The target is the Retrovirus-related Pol polyprotein from transposon RE1 of Vitis, possibly a single domain of it.

Target sequence: MMTQIMSYNTAHEIWESLRRSFTSASQAHIMELRLHLQTIRKGGLSMLDYMLRICNICDNLIAIGELVLEQDQIMAILGGLGPEYNPFVVTITSRAEPISVEELQSHLMVFE

Starting binder: SSLEIRIGYALAEEAERLIDNDDLDDEDSDFMDYVYDQFRYLARYSGDPDVIEIYRRLERLMRRR

Folding the sequences together gives this model.
Amino acid sequence: MMTQIMSYNTAHEIWESLRRSFTSASQAHIMELRLHLQTIRKGGLSMLDYMLRICNICDNLIAIGELVLEQDQIMAILGGLGPEYNPFVVTITSRAEPISVEELQSHLMVFE
Amino acid sequence: SSLEIRIGYALAEEAERLIDNDDLDDEDSDFMDYVYDQFRYLARYSGDPDVIEIYRRLERLMRRR
């Protein structure tokens, strides 16, 4: 849905699609997506697959008119990593300057 | 993110078109309020220049309707 919206839709079509989703979106579905974002774990997934799943959850929230803070994306990514990443997580969360999602993803891809 | 930014510019463009043509009905106006509030929140906590620009456009449009 999001890829199709971005590839072939006019501004009017994007507005109508999202307005309709906003009008019909249930608060339960929004809370389900946000809970999924908070609880997703990398587990046995590759780092790429893990990050793509987080991006997909964020895209689904955006598609129904919800915004996701960059900080929330970073914490979701870090929070689902396994204990072998703890030293990395401590380093990232101890930074004086906030890391971007793009920079974080680049660092994590190097781990694998 | 790039996706949010592309969507935000498209929404600002369509909001402006609706206002210019006097086509902004109550349902569209409610959705515009929601979009504005979401970008206001995002702009408060994001340094991304595109997010800020989208917010500024929406803010100007809110004053025009």
């Amino acid at each position: 849905m999001m890829t199709q919206i971005m590839s072939y839709n006019t501004a009017h079509e994007i507005w109508e699609s999202l307005r309709r989703s906003f009008t019909s979106a249930s608060q339960a579905h929004i809370m389900e997506l946000r809970l999924h974002l908070q609880t997703i774990r990398k587990g046995g997934l590759s780092m790429l697959d893990y990050m793509l799943r987080i991006c997909n959850i964020c895209d689904n929230l955006i598609a129904i008119g919800e915004l996701v803070l960059e900080q929330d994306q970073i914490m979701a990514i870090l929070g689902g990593l396994g204990p072998e990443y703890n030293p990395f997580v401590v380093t990232i969360t101890s930074r004086a300057e906030p890391i971007s999602v793009e920079e974080l993803q680049s660092h994590l891809m190097v781990f694998e | 993110s790039s996706l949010e930014i592309r969507i935000g510019y498209a929404l600002a463009e369509e909001a402006e078109r609706l206002i210019d043509n006097d086509d902004l009905d109550d349902e569209d106006s409610d959705f515009m309020d929601y979009v504005y509030d979401q970008f206001r929140y995002l702009a408060r906590y994001s340094g991304d220049p595109d997010v800020i620009e989208i917010y500024r456009r929406l803010e100007r449009l809110m004053r025009r309707r």

All the structures and outcomes here are computed predictions, and none comes from an experiment.

## Mutant 1: positions 3 and 7

The first mutant swaps Leu3 to Arg and Ile7 to His in the binder's first helix. Both original side chains rest against the target's Met2 and Met6.

The interaction is predicted to lose strength against the starting design, which remains the incumbent, or best so far. No reliable bound pose emerges. Methionines offer a greasy surface that probably suits hydrocarbon better than charged or polar groups, though either swap could be responsible.

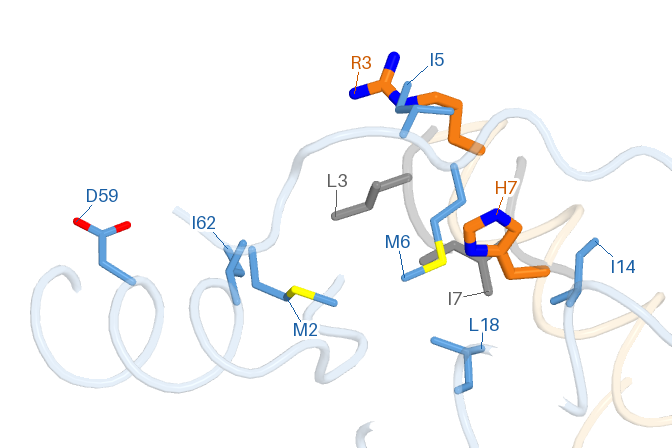
Leu3 to Arg and Ile7 to His near the target's Met2 and Met6, with old side chains gray, new ones orange and target residues blue. Each close-up shows one of several predicted models, with close polar atoms joined by dashes; the text counts only contacts that most of the models share.

## Mutant 2: positions 3 and 31

Leu3 to Arg returns, now with Phe31 to Ile. The binder's Phe31, in its second helix, lies against the target's Trp15, Leu18, Arg19 and Phe22.

With these swaps, the binder is predicted to bind worse, and its placement is again uncertain. Isoleucine may be too short to stand in for a flat ring, but the arginine could also explain the loss.

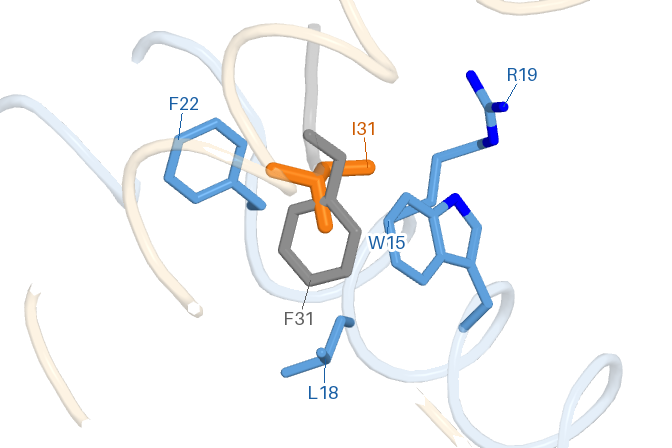
Phe31 to Ile beside the target's Trp15, Leu18, Arg19 and Phe22.

## Mutant 3: position 46

Ser46 to Asp puts a negative charge on a binder loop residue that has no lasting contact with the target.

The mutant shows essentially unchanged binding in the prediction, so the incumbent stays. The aspartate finds no steady partner either, which probably explains the indifference.

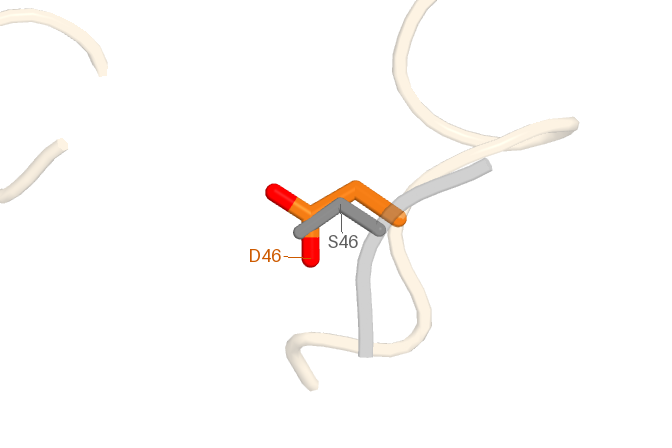
Ser46 to Asp, with no target residue close enough to draw.

## Mutant 4: positions 6, 14, 39 and 41

This mutant combines Arg6 to His, Glu14 to Asp, Phe39 to Gln and Tyr41 to Ile. The binder's Arg6 touches the target's Met6, while Glu14 meets Ala11, His12 and Trp15 and hydrogen-bonds to the histidine. Phe39 and Tyr41 cover the target's Leu67 and Leu69, respectively.

The binder is expected to bind far less tightly, and it has no dependable pose. Taking aromatic rings away from the target's loop leucines is a plausible cause, but the swaps cannot be separated.

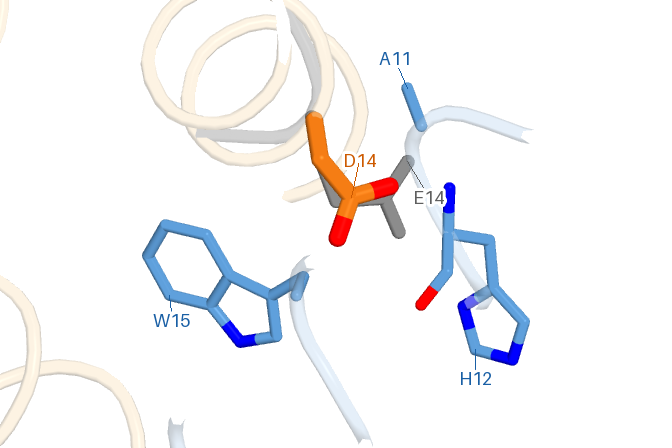
Glu14 to Asp near the target's Ala11, His12 and Trp15, with the mutant laid onto the earlier design's pose.

## Mutant 5: position 15

Ala15 to Met lengthens a small side chain in the binder's first helix that sits against the target's Trp15.

The swap weakens predicted binding and leaves the pose unresolved. Methionine often pairs well with aromatic rings, so the likelier problem is lack of room.

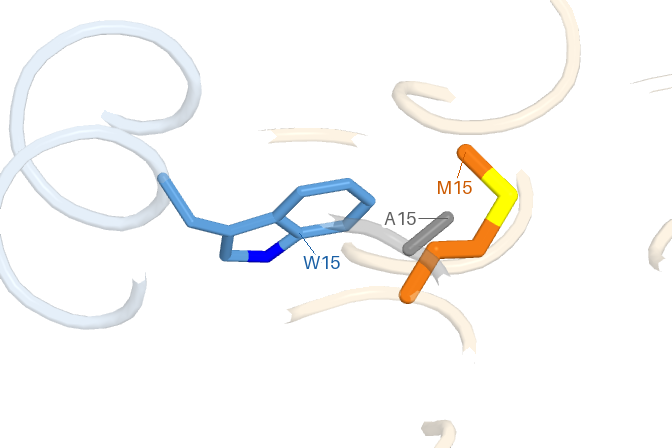
Ala15 to Met next to the target's Trp15.

## Mutant 6: position 4

Glu4 to Pro changes a binder residue that only grazes the target's Leu67 and Val68.

The modelled interaction keeps about the strength of the incumbent, and the swap is not adopted. Proline makes no steady target contact, and a few contacts elsewhere slip, including the binder's Gln38 against the target's Leu67. Proline disrupts the middle of a helix but is often tolerated in the first turn, which may be why it costs so little.

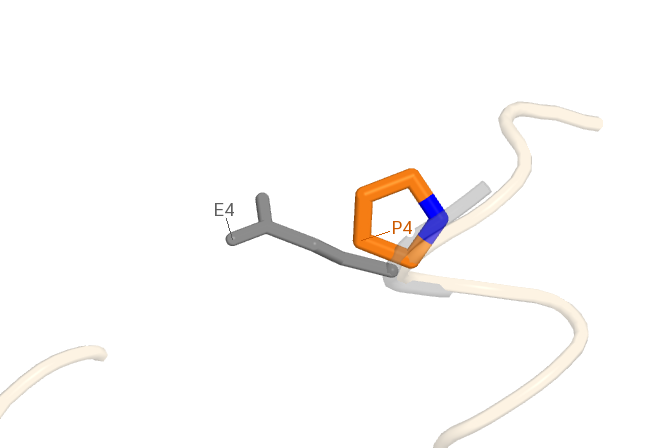
Glu4 to Pro, with the old binder laid onto the new pose and no target residue near enough to draw.

## Mutant 7: positions 4, 34, 45 and 46

Glu4 to Pro and Ser46 to Asp now join Tyr34 to His and Tyr45 to Arg. The binder's Tyr34 leans on the target's Phe22 and Gly65, and hydrogen-bonds to Glu66 and the backbone of Gly65 and Glu66. Tyr45 rests on the target's Leu69.

If these swaps are made, the binder is predicted to bind better, and this mutant becomes the incumbent. His34 still touches Phe22 and bonds to Glu66 and the Gly65 backbone. Arg45 trades the leucine contact for a salt bridge with the target's Asp72, while the binder's Val51 picks up Leu69. Pro4 and Asp46 only brush the target.

The salt bridge is an appealing explanation, since the swaps at 4 and 46 did little alone, but no mutant isolates it.

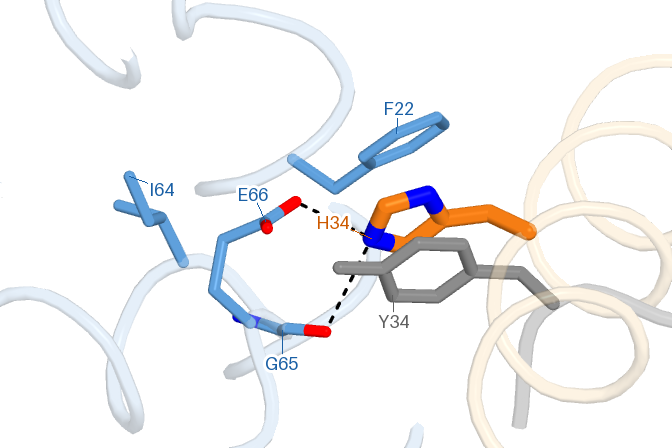
Tyr34 to His beside the target's Phe22, Gly65 and Glu66.

## Mutant 8: position 28

Asp28 to Met replaces an acid in the binder's second helix. The aspartate touches and hydrogen-bonds to the target's Trp15 and forms a salt bridge with Arg19, although it also sits near the like-charged Glu16.

The mutant shows greatly reduced binding in the prediction, with no trustworthy pose. Methionine can replace neither polar interaction, and these apparently matter far more than any repulsion from Glu16.

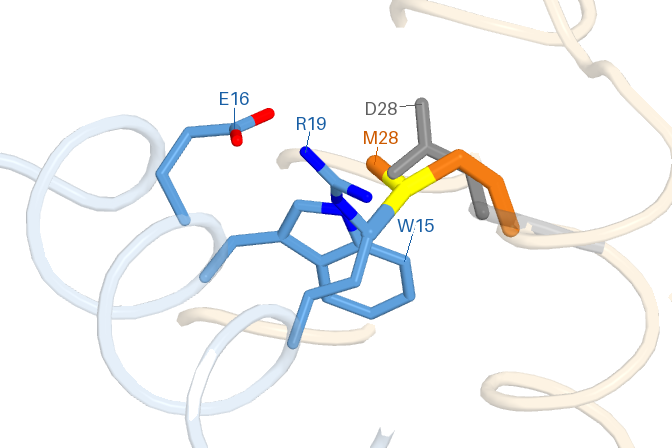
Asp28 to Met among the target's Trp15, Glu16 and Arg19.

## Mutant 9: position 34

His34 to Ala removes the binder ring that touches the target's Phe22 and hydrogen-bonds to Gly65 and Glu66.

With alanine here, the binder is expected to bind less tightly. Ala34 still reaches Phe22, but the hydrogen bonds vanish, and the binder's Gln38 loses its hold on the target's Glu66 and Leu67 backbone. This position seems to need a polar group that can fasten the target's loop, as both tyrosine and histidine do.

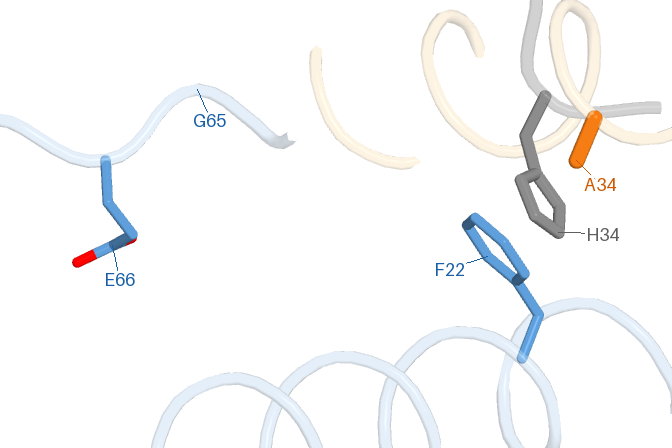
His34 to Ala beside the target's Phe22, Gly65 and Glu66.

## Mutant 10: position 14

Glu14 to Asp, this time alone, shortens the binder acid that lies against the target's Ala11, His12 and Trp15 and hydrogen-bonds to His12.

The swap improves predicted binding and is carried forward. Asp14 keeps the same neighbors but lacks the hydrogen bond in this model, and the binder's Leu3 and Arg6 lose touch with the target's Met6. The contacts do not explain the gain. The result does suggest that the other swaps caused the trouble in mutant 4.

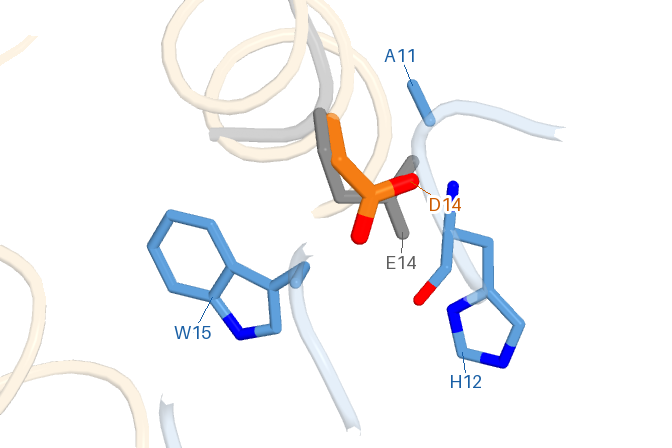
Glu14 to Asp against the target's Ala11, His12 and Trp15.

## Mutant 11: position 35

Val35 to Ile adds a carbon to a residue in the binder's second helix that has no regular contact with the target.

The computed interaction gains strength over the incumbent, so Ile35 stays. It just reaches the target's Gly65, and the binder's Asp46 gains a hydrogen bond to the target's Gln71. The extra bulk may settle the helix against the loop, though so faint a contact is thin evidence.

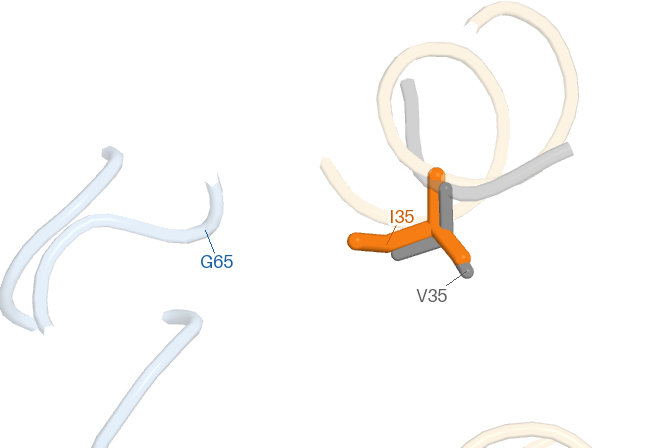
Val35 to Ile near the target's Gly65.

## Mutant 12: positions 15 and 31

Ala15 to Arg comes with Phe31 to Tyr. Both original binder residues touch the target's Trp15, and Phe31 also meets Leu18, Arg19 and Phe22.

With this pair, the binder is predicted to bind much worse, and no convincing pose is found. Arginine may crowd the tryptophan, and tyrosine may push a hydroxyl into a largely nonpolar site. Either could be enough.

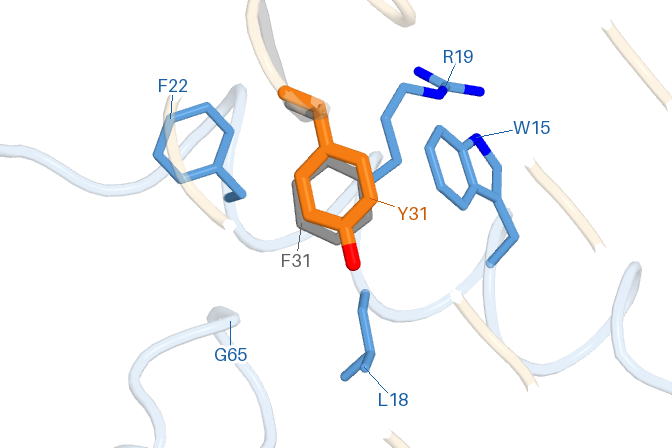
Phe31 to Tyr among the target's Trp15, Leu18, Arg19 and Phe22, with the mutant laid onto the earlier design's pose.

## Mutant 13: positions 24 and 29

Leu24 to Ala falls in a binder loop, and Ser29 to Asp early in the second helix. Neither original residue holds a steady contact with the target.

The mutant shows improved binding in the prediction and takes over as the incumbent. The new residues also stay off the target, but the binder's Ser2, Ile7 and Glu27 gain contacts with the target's Glu70, Met6 and Thr23, respectively. Any benefit is probably indirect, perhaps through the loop's shape or an acid stabilizing the start of the helix.

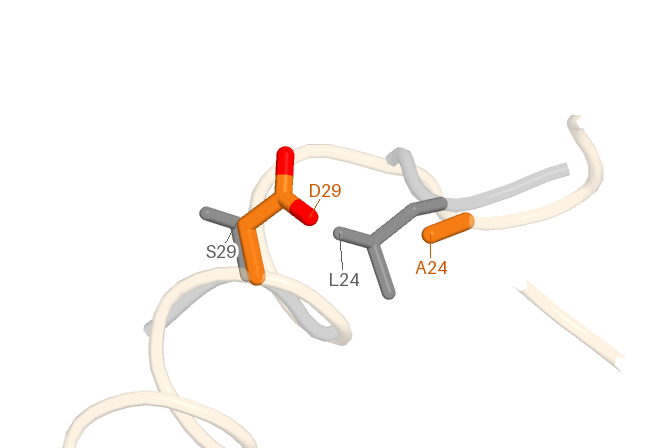
Leu24 to Ala and Ser29 to Asp, with no target residue within drawing range.

## Mutant 14: positions 4, 14, 15 and 34

This mutant swaps Pro4 to Tyr, Asp14 to Glu, Ala15 to Met and His34 to Tyr. In the incumbent, Pro4 now rests on the target's Val68 and Leu69, and Asp14 bonds to the His12 backbone. Ala15 touches the target's Trp15, and His34 links Phe22 with Gly65 and Glu66.

The binder is expected to bind much less tightly. The new residues keep most of those partners, but Tyr4 misses Leu69, and the binder's Arg17 loses a hydrogen bond to the target's His12. Met15 and Glu14 each did worse than the incumbent's residue in single-swap comparisons, so both are suspects.

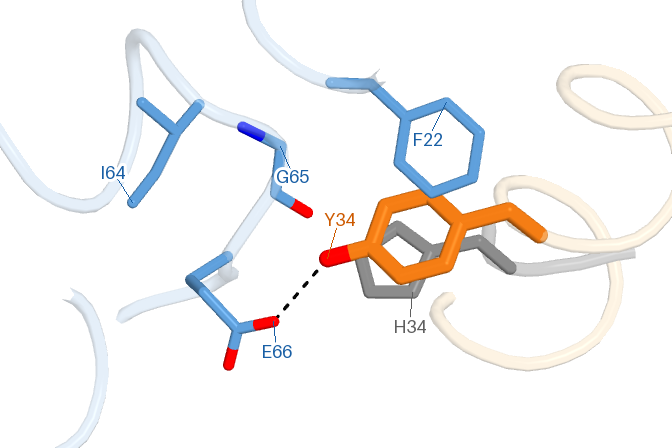
His34 to Tyr beside the target's Phe22, Gly65 and Glu66.

## Mutant 15: positions 3 and 39

Leu3 to His is paired with Phe39 to Tyr. The binder's Leu3 lies on the target's Met2 and Met6, and Phe39 on Leu67.

The pair sharply weakens predicted binding. Tyr39 still touches Leu67, but His3 makes no steady contact, and the binder's Ile7 and Ser2 let go of the target too. This points toward a loosened first helix, without clearing the tyrosine.

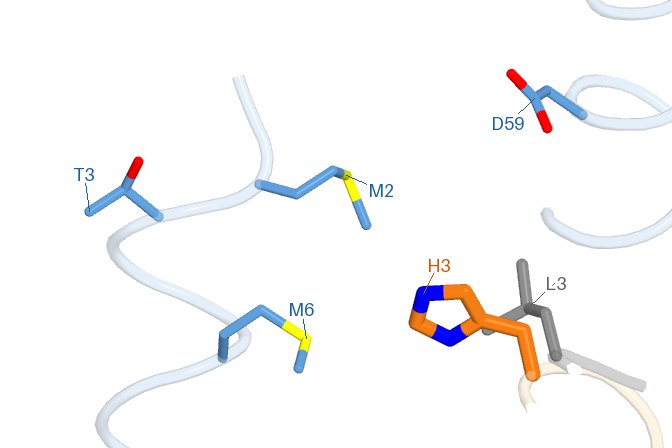
Leu3 to His near the target's Met2, Thr3 and Met6.

## Mutant 16: positions 31 and 51

Phe31 to Trp and Val51 to Ile enlarge two nonpolar binder residues. Phe31 occupies the site around the target's Trp15 and Phe22, while Val51, in the third helix, touches Leu69.

The modelled interaction loses a great deal of strength against the incumbent, and the pose becomes uncertain. Tryptophan may overfill the site, although Ile51 could contribute.

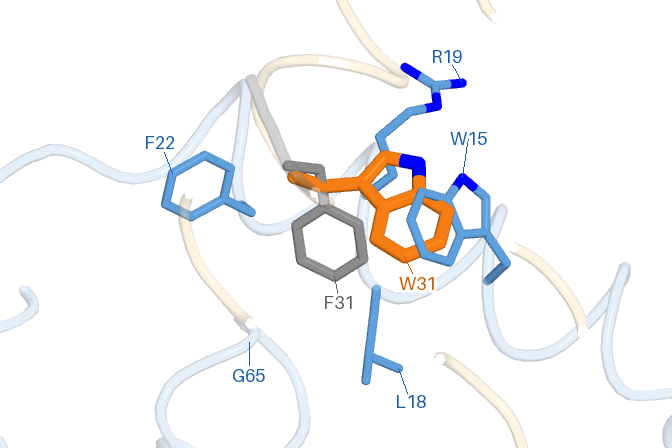
Phe31 to Trp among the target's Trp15, Leu18, Arg19 and Phe22, with the mutant laid onto the earlier design's pose.

## Mutant 17: position 15

Ala15 to Trp puts the largest side chain where the binder's alanine meets the target's Trp15.

If this swap is made, the binder is predicted to bind far worse. The two tryptophans touch, but the binder's Ser2 and Ile7 lose the target's Glu70 and Met6. As with methionine, added bulk probably keeps the first helix from seating properly.

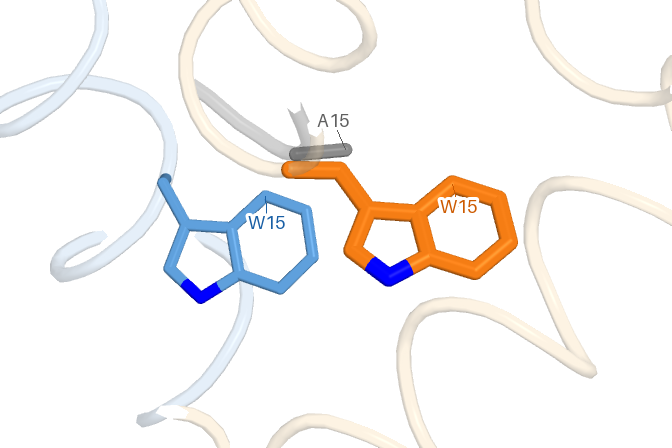
Ala15 to Trp against the target's Trp15.

## Mutant 18: positions 13 and 31

Glu13 to Gln neutralizes a binder residue that touches the target's Ala11. Alongside it, Phe31 to Tyr again alters the ring facing the target's Trp15, Leu18, Arg19 and Phe22.

The mutant shows severely reduced binding in the prediction and has no reliable pose. Tyr31 has now accompanied a large loss with two different partners, making its hydroxyl the leading suspect, though it is never tested alone.

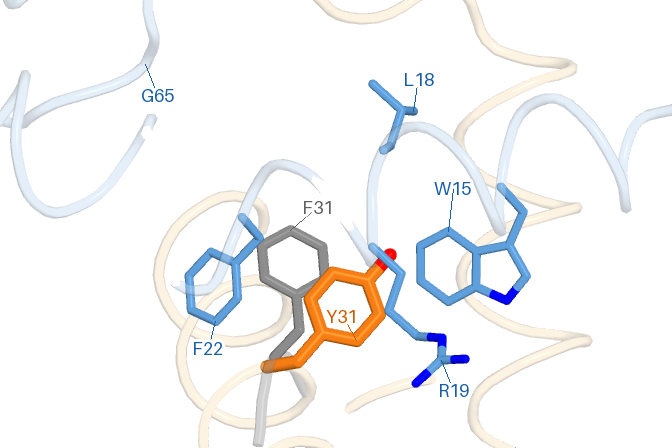
Phe31 to Tyr beside the target's Trp15, Leu18, Arg19 and Phe22.

## The resulting design

The best design overall is mutant 13, which has a confidently modelled interface and is predicted to bind far better than the start. It carries Glu4 to Pro, Glu14 to Asp, Leu24 to Ala, Ser29 to Asp, Tyr34 to His, Val35 to Ile, Tyr45 to Arg and Ser46 to Asp.

Final binder: SSLPIRIGYALAEDAERLIDNDDADDEDDDFMDHIYDQFRYLARRDGDPDVIEIYRRLERLMRRR

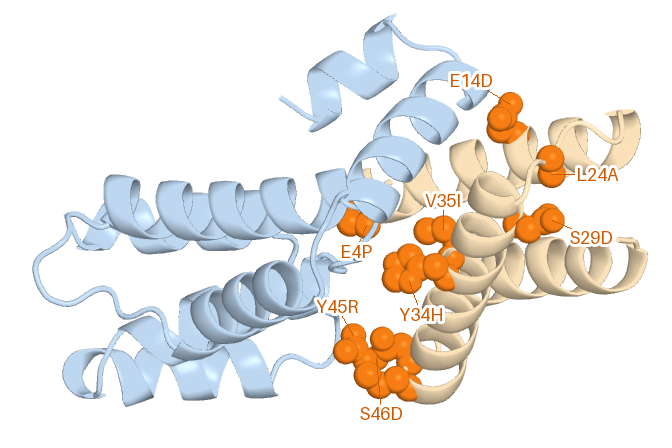
The whole final complex, with the target pale blue, the binder pale orange and side chains that differ from the start as orange spheres.

## What this target wants

The predictions favor a close fit around the target's Trp15. On the binder, that means a small alanine at 15, nonpolar support from Leu11, Leu18 and Met32, and aspartate over glutamate at 14. Asp28 supplies an acid that engages both the tryptophan and the target's Arg19. Phenylalanine looks best at 31, although every alternative came with another swap.

Along the target's loop from Gly65 to Leu69, the models favor a hydrogen-bonding ring at binder position 34, helped by Gln38, and isoleucine over valine at 35. The binder's Phe39, Leu42 and Val51 cover the loop's leucines, and Arg45 pairs with the target's Asp72 beyond them, though their individual worth is untested. The target's Met2 and Met6 appear to prefer nonpolar partners at binder positions 3 and 7.

The predictions argue against bulk at 15, losing the acid at 28 or stripping the polar ring from 34. Less directly, they also warn against replacing Phe31 or putting a polar residue at 3.